# Nanobody designs against a TubC N-terminal docking domain-containing protein

Target, from *Pseudorhodoferax*: MTADRVCKLVFDAGMTMHADGAELVLKPAAKLTAELRALLVKHKADLLDFIRQADMLTAETLARAMAVCDRHDDSDQAREDMRREVIETPAHLKADLLEHFRQAYPGPGA

Starting nanobody, numbered sequentially along the chain: DVQLVESGGGLVQPGGSLRLSCAASESIARVLSLAWYRQGPGEQRELVAVILVGGVASYADSVKGRFTISRDNAKNMVYLLMSNLRPEDTAVYYCNRLYWEPWGQGTQVTVSS

The two are predicted to dock like this:
Amino acid sequence: MTADRVCKLVFDAGMTMHADGAELVLKPAAKLTAELRALLVKHKADLLDFIRQADMLTAETLARAMAVCDRHDDSDQAREDMRREVIETPAHLKADLLEHFRQAYPGPGA
Amino acid sequence: DVQLVESGGGLVQPGGSLRLSCAASESIARVLSLAWYRQGPGEQRELVAVILVGGVASYADSVKGRFTISRDNAKNMVYLLMSNLRPEDTAVYYCNRLYWEPWGQGTQVTVSS
């Protein structure tokens, strides 16, 4: 089972997951089943690497999204909403979101 | 502030199909993630499907292969096409931006055996 597949299972269970150093942090913990916990333990290193790579994608996505907001002269609220949406995109979807921004707004720094 | 209004629910027999609609009050062209959720009797609200601005979709395993989420940015609409419905799909269905509040009234889907 791949790390992105495990991330999707966490998302489907209604939890968020992030990396804090060498630890996985899931919320709310009450939704964590024994079966899902076993998968997290088994795949912990791969999950940490996957989340960290997804977080690196978030930085580029944010930069592109803010450049798009600049082009549209978006309000401060619209920019905050866009930033929140980028950050809250589930890890297994962050690469697809970045690809959208790269395709829809090509060119250096957008 | 984007307001989203669900419609298209109803009573359907097991194995049937239904299309839910979600009308947005403002442009969704740059809303990055739109989702359908559902809440069954006595249950917590659960995510059913998500669609990204670029059209990539993700589904809960319980509905994968049976449900299709889509968005029409030009019409400011989000849809959920539900096929091969089961009694356990009975719920109030809600449309929203991913992880956002407040929630609309929802639309009731009842699958009766």
């Amino acid at each position: 089972m791949t790390a992105d597949r495990v991330c999707k299972l966490v998302f489907d269970a209604g939890m968020t997951m992030h990396a804090d150093g060498a630890e996985l942090v899931l919320k709310p913990a009450a939704k964590l089943t024994a079966e899902l916990r076993a998968l997290l333990v088994k795949h912990k290193a791969d999950l940490l690497d996957f989340i960290r790579q997804a977080d690196m994608l978030t930085a580029e996505t944010l930069a592109r999204a803010m450049a798009v907001c600049d082009r549209h002269d978006d309000s401060d609220q619209a920019r905050e909403d866009m930033r929140r949406e980028v950050i809250e995109t589930p890890a297994h979807l962050k690469a697809d979101l970045l690809e959208h921004f790269r395709q829809a707004y090509p060119g250096p720094g957008a | 502030d984007v307001q989203l209004v669900e419609s298209g629910g109803g009573l359907v027999q097991p194995g049937g199909s239904l299309r839910l609609s979600c009308a947005a009050s403002e442009s969704i062209a740059r809303v990055l993630s739109l989702a359908w959720y559902r809440q069954g009797p006595g249950e917590q609200r659960e995510l059913v499907a998500v669609i990204l601005v670029g059209g990539v979709a993700s589904y809960a395993d319980s509905v994968k292969g049976r449900f299709t989420i889509s968005r029409d940015n030009a019409k400011n609409m989000v849809y959920l096409l539900m096929s091969n419905l089961r009694p356990e799909d009975t719920a109030v269905y809600y449309c929203n931006r991913l992880y956002w509040e407040p929630w609309g009234q929802g639309t009731q889907v009842t699958v009766s055996s």

All complexes were modeled, and the binding outcomes drawn from them are predictions rather than measurements.

## Design 1: Val31Gly

The binder's Val31, in CDR1, only grazed target Glu85. Replacing it with glycine was predicted to destabilize the complex severely compared with the starting design, which remained the best design so far. The variant had no reliable pose. So slight a contact hardly explained the loss, but glycine may have loosened the loop.

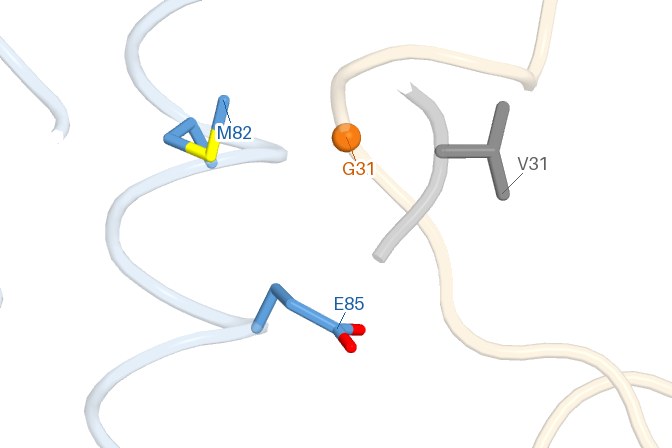
Val31Gly near target Met82 and Glu85, with the old side chain gray, the new one orange and target residues blue. In every panel, a dashed line is a polar contact in that particular model; the text goes by what most predictions agree on, which may be fewer bonds.

## Design 2: Val53Thr

In CDR2, the binder's Val53 rested against target His100. With threonine there, computed binding fell sharply, and no dependable pose emerged. Threonine nearly matches valine in shape, so its hydroxyl was probably a poor substitute for a nonpolar methyl group.

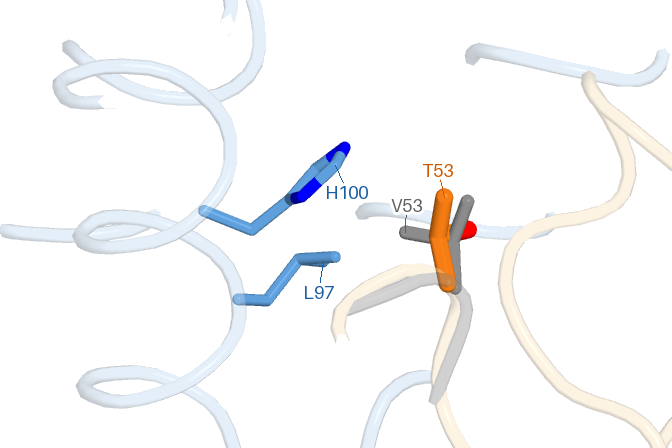
Val53Thr with target Leu97 and His100.

## Design 3: Leu98Gly

Leu98, in the binder's CDR3, lay against target Phe11 and Pro90. The change to glycine was expected to reduce affinity greatly. The binder could not be placed with confidence, probably because nothing remained at this position to cover those hydrophobic rings.

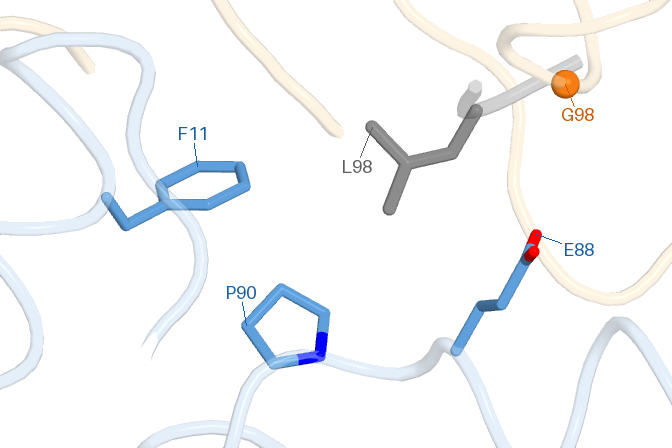
Leu98Gly with target Phe11, Glu88 and Pro90.

## Design 4: Trp100Arg

The binder's Trp100, also in CDR3, packed along target Asp81, Arg84 and Glu85. Arginine was predicted to improve binding, and this became the best design so far.

Arg100 formed salt bridges with target Asp81 and Glu88 and still leaned on Arg84, despite their like charges. Elsewhere, binder Leu47 reached target Asp12, binder Tyr99 reached target Thr16, and binder Asp61 no longer sat close to the similarly charged Asp12. A positive side chain may have suited this largely acidic patch, though the other adjustments could have contributed.

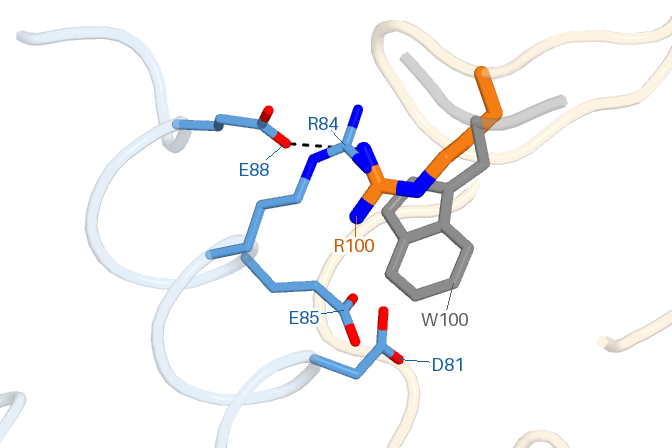
Trp100Arg with target Asp81, Arg84, Glu85 and Glu88.

## Design 5: Val53Phe

Phenylalanine replaced the binder's Val53, the residue against target His100. Relative to the Arg100 design, this was predicted to impair binding badly. The ring touched target His100 and Tyr105, but binder Leu52 lost target Leu93 and binder Leu47 lost target Asp12. The added bulk may have pushed neighboring contacts apart.

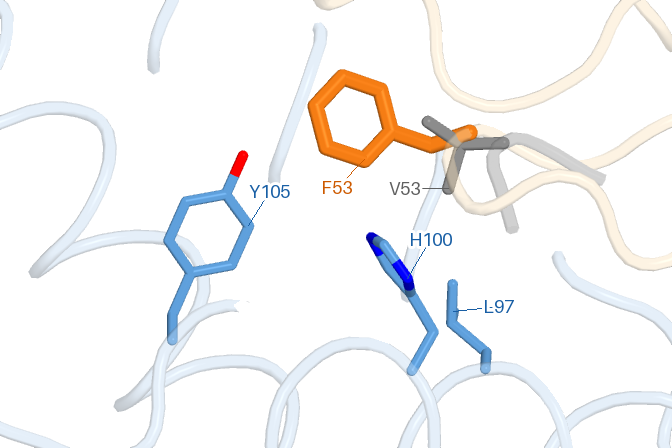
Val53Phe with target Leu97, His100 and Tyr105.

## Design 6: Tyr99Leu

In the binder's CDR3, Tyr99 contacted target Phe11, Thr16 and Glu88. With leucine in its place, computed binding went up. The best design so far now carried both Leu99 and Arg100.

Leu99 kept target Phe11 and Glu88 but gave up Thr16, and binder Val50 lost its contact with Phe11. These losses did not explain the gain, although a smaller, wholly nonpolar side chain may have fitted more comfortably beside Phe11.

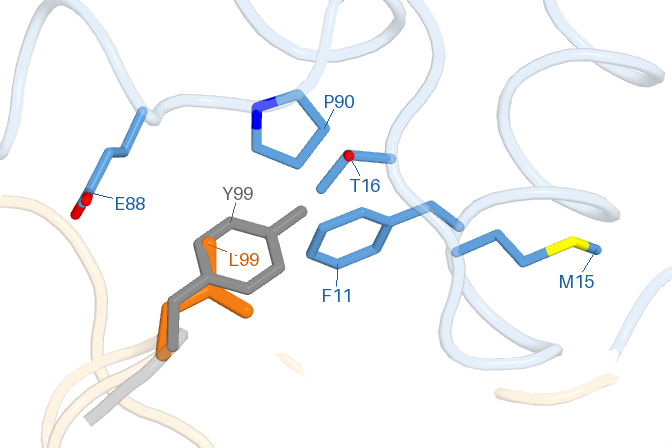
Tyr99Leu with target Phe11, Met15, Thr16, Glu88 and Pro90.

## Design 7: Ser33Asp

The binder's Ser33, in CDR1, brushed target Glu85 and Thr89. Aspartate was predicted to destabilize the complex strongly, and the change was dropped. No trustworthy pose was found. A negative charge so near Glu85 was probably repelled.

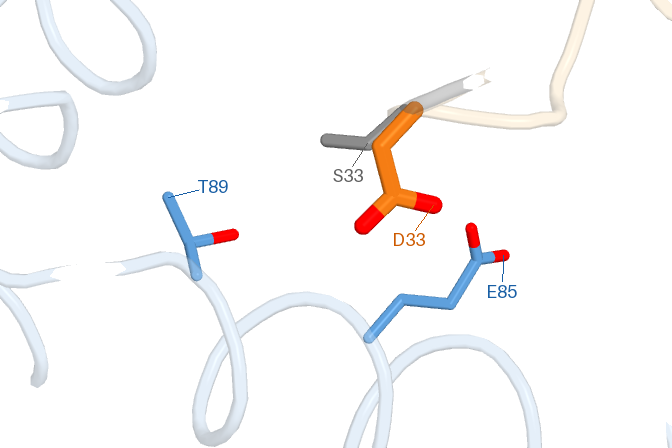
Ser33Asp with target Glu85 and Thr89.

## Design 8: Leu32Ser

Leu32, in the binder's CDR1, nestled among target Met82, Glu85, Val86, Leu97 and Phe101, and its backbone hydrogen-bonded to Glu85. Serine was expected to reduce affinity by a wide margin.

Ser32 merely skimmed Glu85. Binder Val31 picked up target Met82 and binder Ser33 hydrogen-bonded to Glu85, but binder Leu52, Val53 and Arg97 lost target Asp96, His100 and Glu85, respectively. Leucine seemed to anchor the wider interface by filling a mostly hydrophobic pocket.

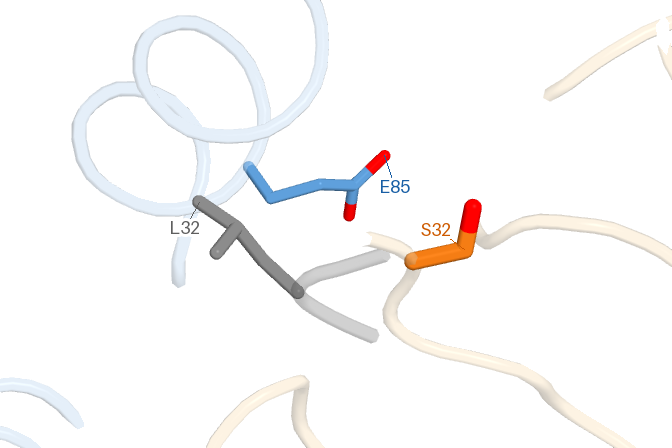
Leu32Ser with target Glu85.

## Design 9: Arg100Trp

In the best design so far, binder Arg100 lay against target Arg84, without the salt bridges seen in Design 4. Restoring tryptophan left computed binding about the same, so arginine was kept.

Trp100 again packed on target Asp81, Arg84 and Glu85, and the backbone of binder Leu99 gained a hydrogen bond to Arg84. Arginine's earlier advantage apparently depended on context and did not hold beside Leu99.

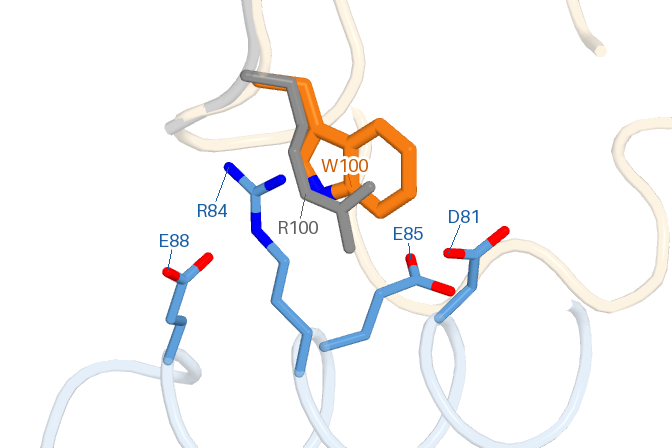
Arg100Trp with target Asp81, Arg84, Glu85 and Glu88.

## Design 10: Leu32Met

Methionine took the place of binder Leu32 in the pocket lined by target Met82, Val86, Leu97 and Phe101. Computed binding dropped steeply. Yet Met32 kept all of leucine's contacts, including the backbone bond to target Glu85, and binder Arg30 gained target Met82. The contacts did not account for the result. Perhaps the pocket preferred leucine's branched, less flexible shape.

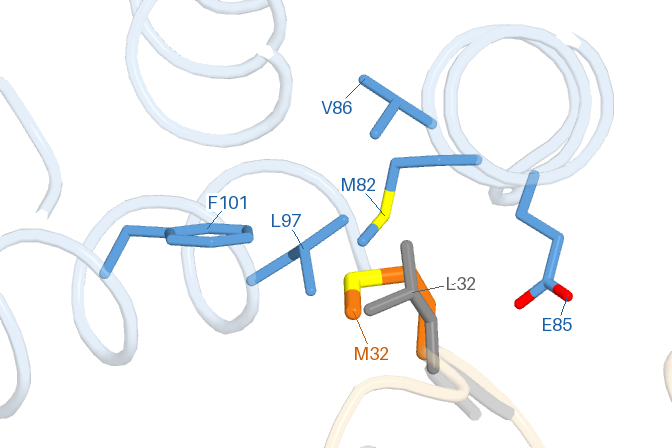
Leu32Met with target Met82, Glu85, Val86, Leu97 and Phe101.

## Design 11: Arg30Asn

Arg30, in the binder's CDR1, lay along target His72 and formed a salt bridge with target Asp74. Asparagine was predicted to impair binding heavily. Asn30 touched target Met82 instead, while binder Leu99 gained target Thr16. The short, neutral side chain probably could not replace arginine's reach and charge.

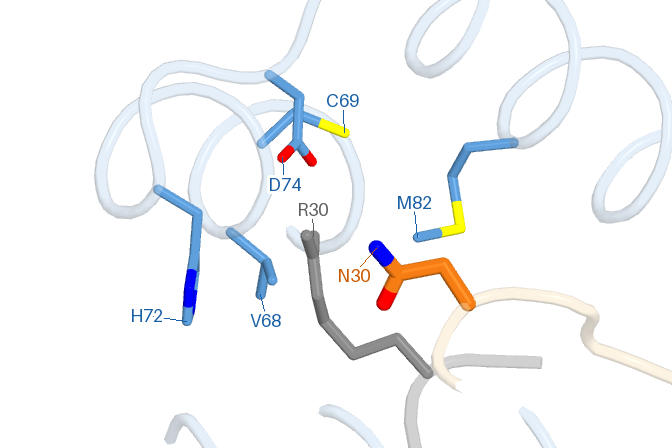
Arg30Asn with target Val68, Cys69, His72, Asp74 and Met82.

## Design 12: Ser58Gly

The binder's Ser58, in CDR2, sat against target Leu93. A large reduction in affinity was expected with glycine. Gly58 made no lasting contact with the target, and its extra backbone freedom may have compounded the lost packing.

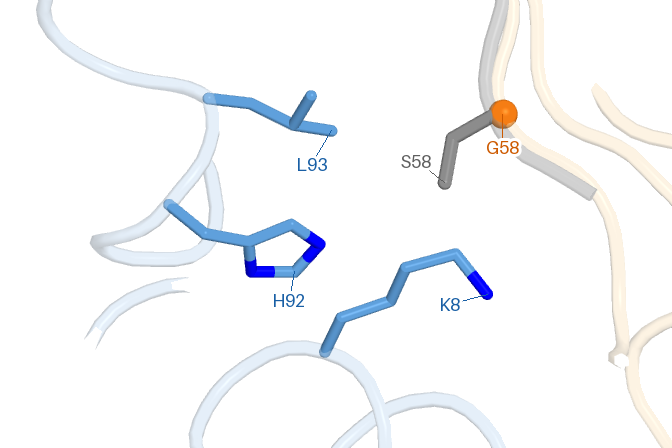
Ser58Gly with target Lys8, His92 and Leu93.

## Design 13: Gly54Leu

Gly54, in the binder's CDR2, made only glancing contact with target His100. Leucine here was predicted to destabilize the complex markedly. Leu54 did pack against His100, so the contacts offered no explanation. The loop may have needed a backbone conformation that favors glycine.

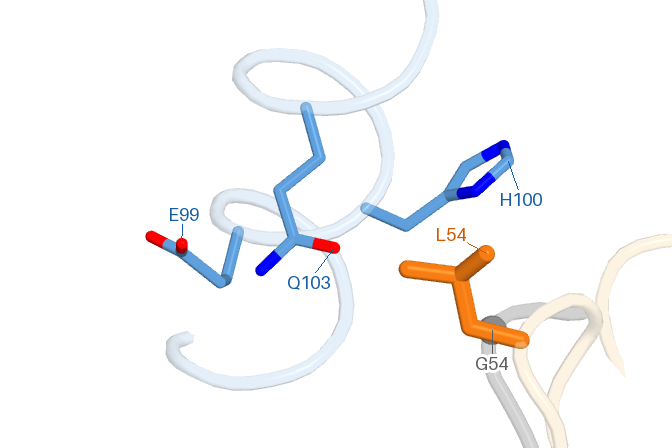
Gly54Leu with target Glu99, His100 and Gln103.

## Design 14: Val31Asn

Asparagine replaced binder Val31, which lay lightly against target Glu85. Computed binding went down.

The binder shifted, with Asn31 hydrogen-bonding to target Asp74 and the backbone of Ala78 and packing on Met82. Binder Leu32 moved to target Asp81, losing Met82, Val86 and its backbone bond to Glu85. Binder Leu52 and Val53 gained target Thr89 and Met82, respectively. Together with the glycine result, this suggested that valine helped hold CDR1 so that Leu32 stayed seated.

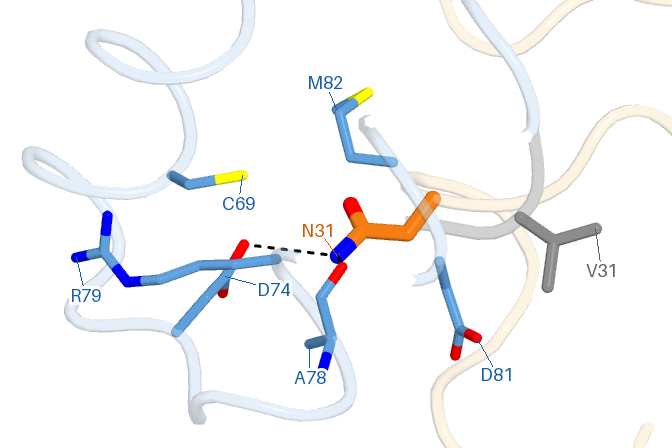
Val31Asn with target Cys69, Asp74, Ala78, Arg79, Asp81 and Met82.

## Design 15: Leu32Arg

Arginine was substituted for binder Leu32, which filled the target pocket beside Glu85. The change was predicted to impair binding severely.

In a shifted pose, Arg32 formed salt bridges with target Asp81 and Glu85, close to the like-charged Arg84. Other binder residues found new contacts, but binder Leu52, Val53 and Arg97 lost the same partners as with Ser32. The charged side chain apparently avoided the pocket, and surface salt bridges did not compensate.

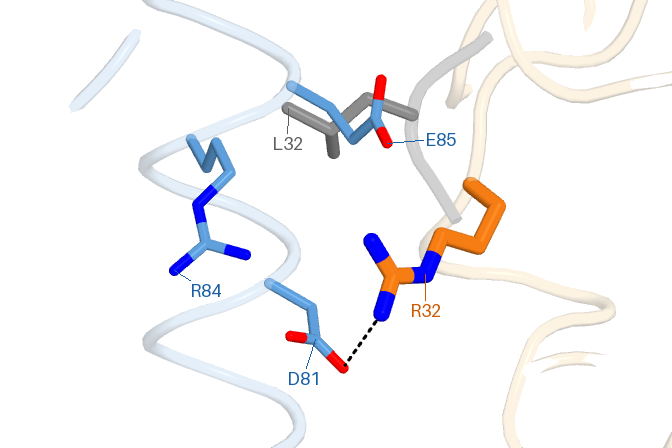
Leu32Arg with target Asp81, Arg84 and Glu85.

## Design 16: Tyr59Trp

Tyr59, in the binder's CDR2, hydrogen-bonded through its backbone to target Lys8. Tryptophan was expected to reduce affinity. The backbone bond survived, leaving no clear cause at the interface. The larger ring may have fitted less well within the nanobody itself.

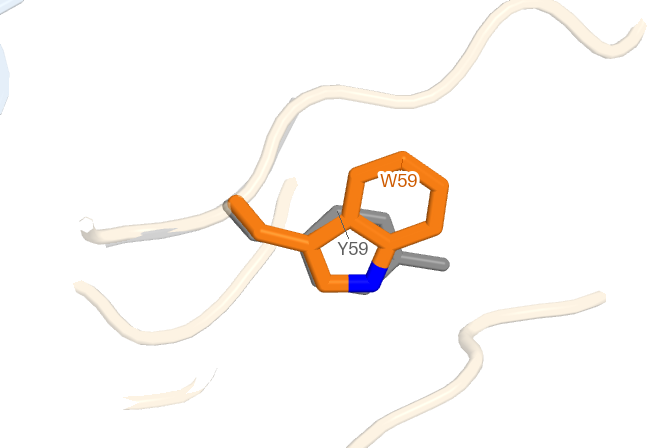
Tyr59Trp, with no target residue close enough to be drawn.

## Design 17: Val53Glu

The binder's Val53, packed against target His100, became glutamate. Computed binding declined sharply, even though Glu53 still touched His100. Alongside the threonine and phenylalanine results, this suggested that the site needed a side chain both small and nonpolar.

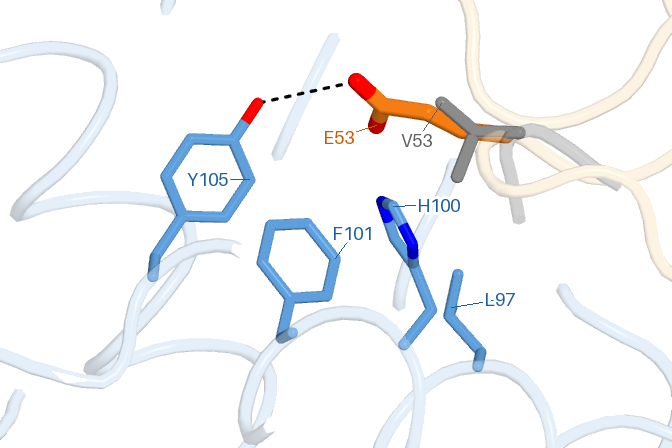
Val53Glu with target Leu97, His100, Phe101 and Tyr105.

## What this target wants from a binder

The best design overall was Design 6. It carried Tyr99Leu and Trp100Arg, had a confidently modeled interface, and was predicted to bind better than the starting nanobody.

Final sequence: DVQLVESGGGLVQPGGSLRLSCAASESIARVLSLAWYRQGPGEQRELVAVILVGGVASYADSVKGRFTISRDNAKNMVYLLMSNLRPEDTAVYYCNRLLREPWGQGTQVTVSS

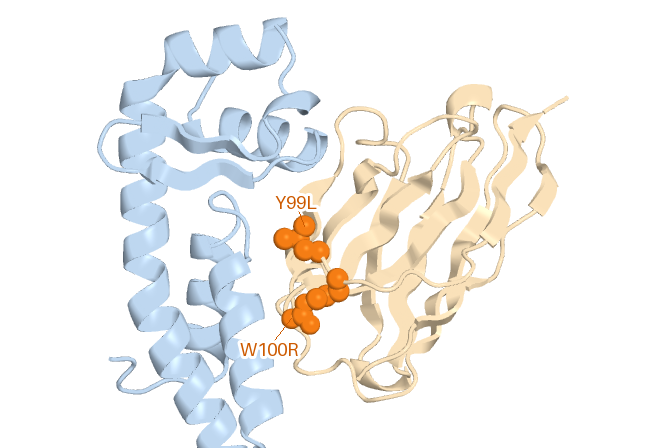
The final complex, with the target pale blue, the binder pale orange and the changed side chains as orange spheres.

The predictions favored closely fitted nonpolar side chains at the main contacts. These were binder Leu32 in the pocket formed by target Met82, Val86, Leu97 and Phe101, binder Val53 against target His100, and binder Leu98 and Leu99 on target Phe11. Even the conservative changes Leu32Met and Val53Thr were poorly tolerated.

Around these, the models favored a long, positive side chain at binder position 30 to reach target Asp74. Salt bridges from binder Arg97 to target Glu85 and binder Asp61 to target Lys8 were also present, but were not tested directly. Binder position 100 accepted arginine or tryptophan about equally once Leu99 was in place.

The predictions also favored keeping binder Val31, Gly54, Ser58 and Tyr59, despite their modest contacts. They argued against an acidic residue at binder position 33 near target Glu85, bulk or polarity at position 53, and new polar contacts that came at the cost of unseating Leu32.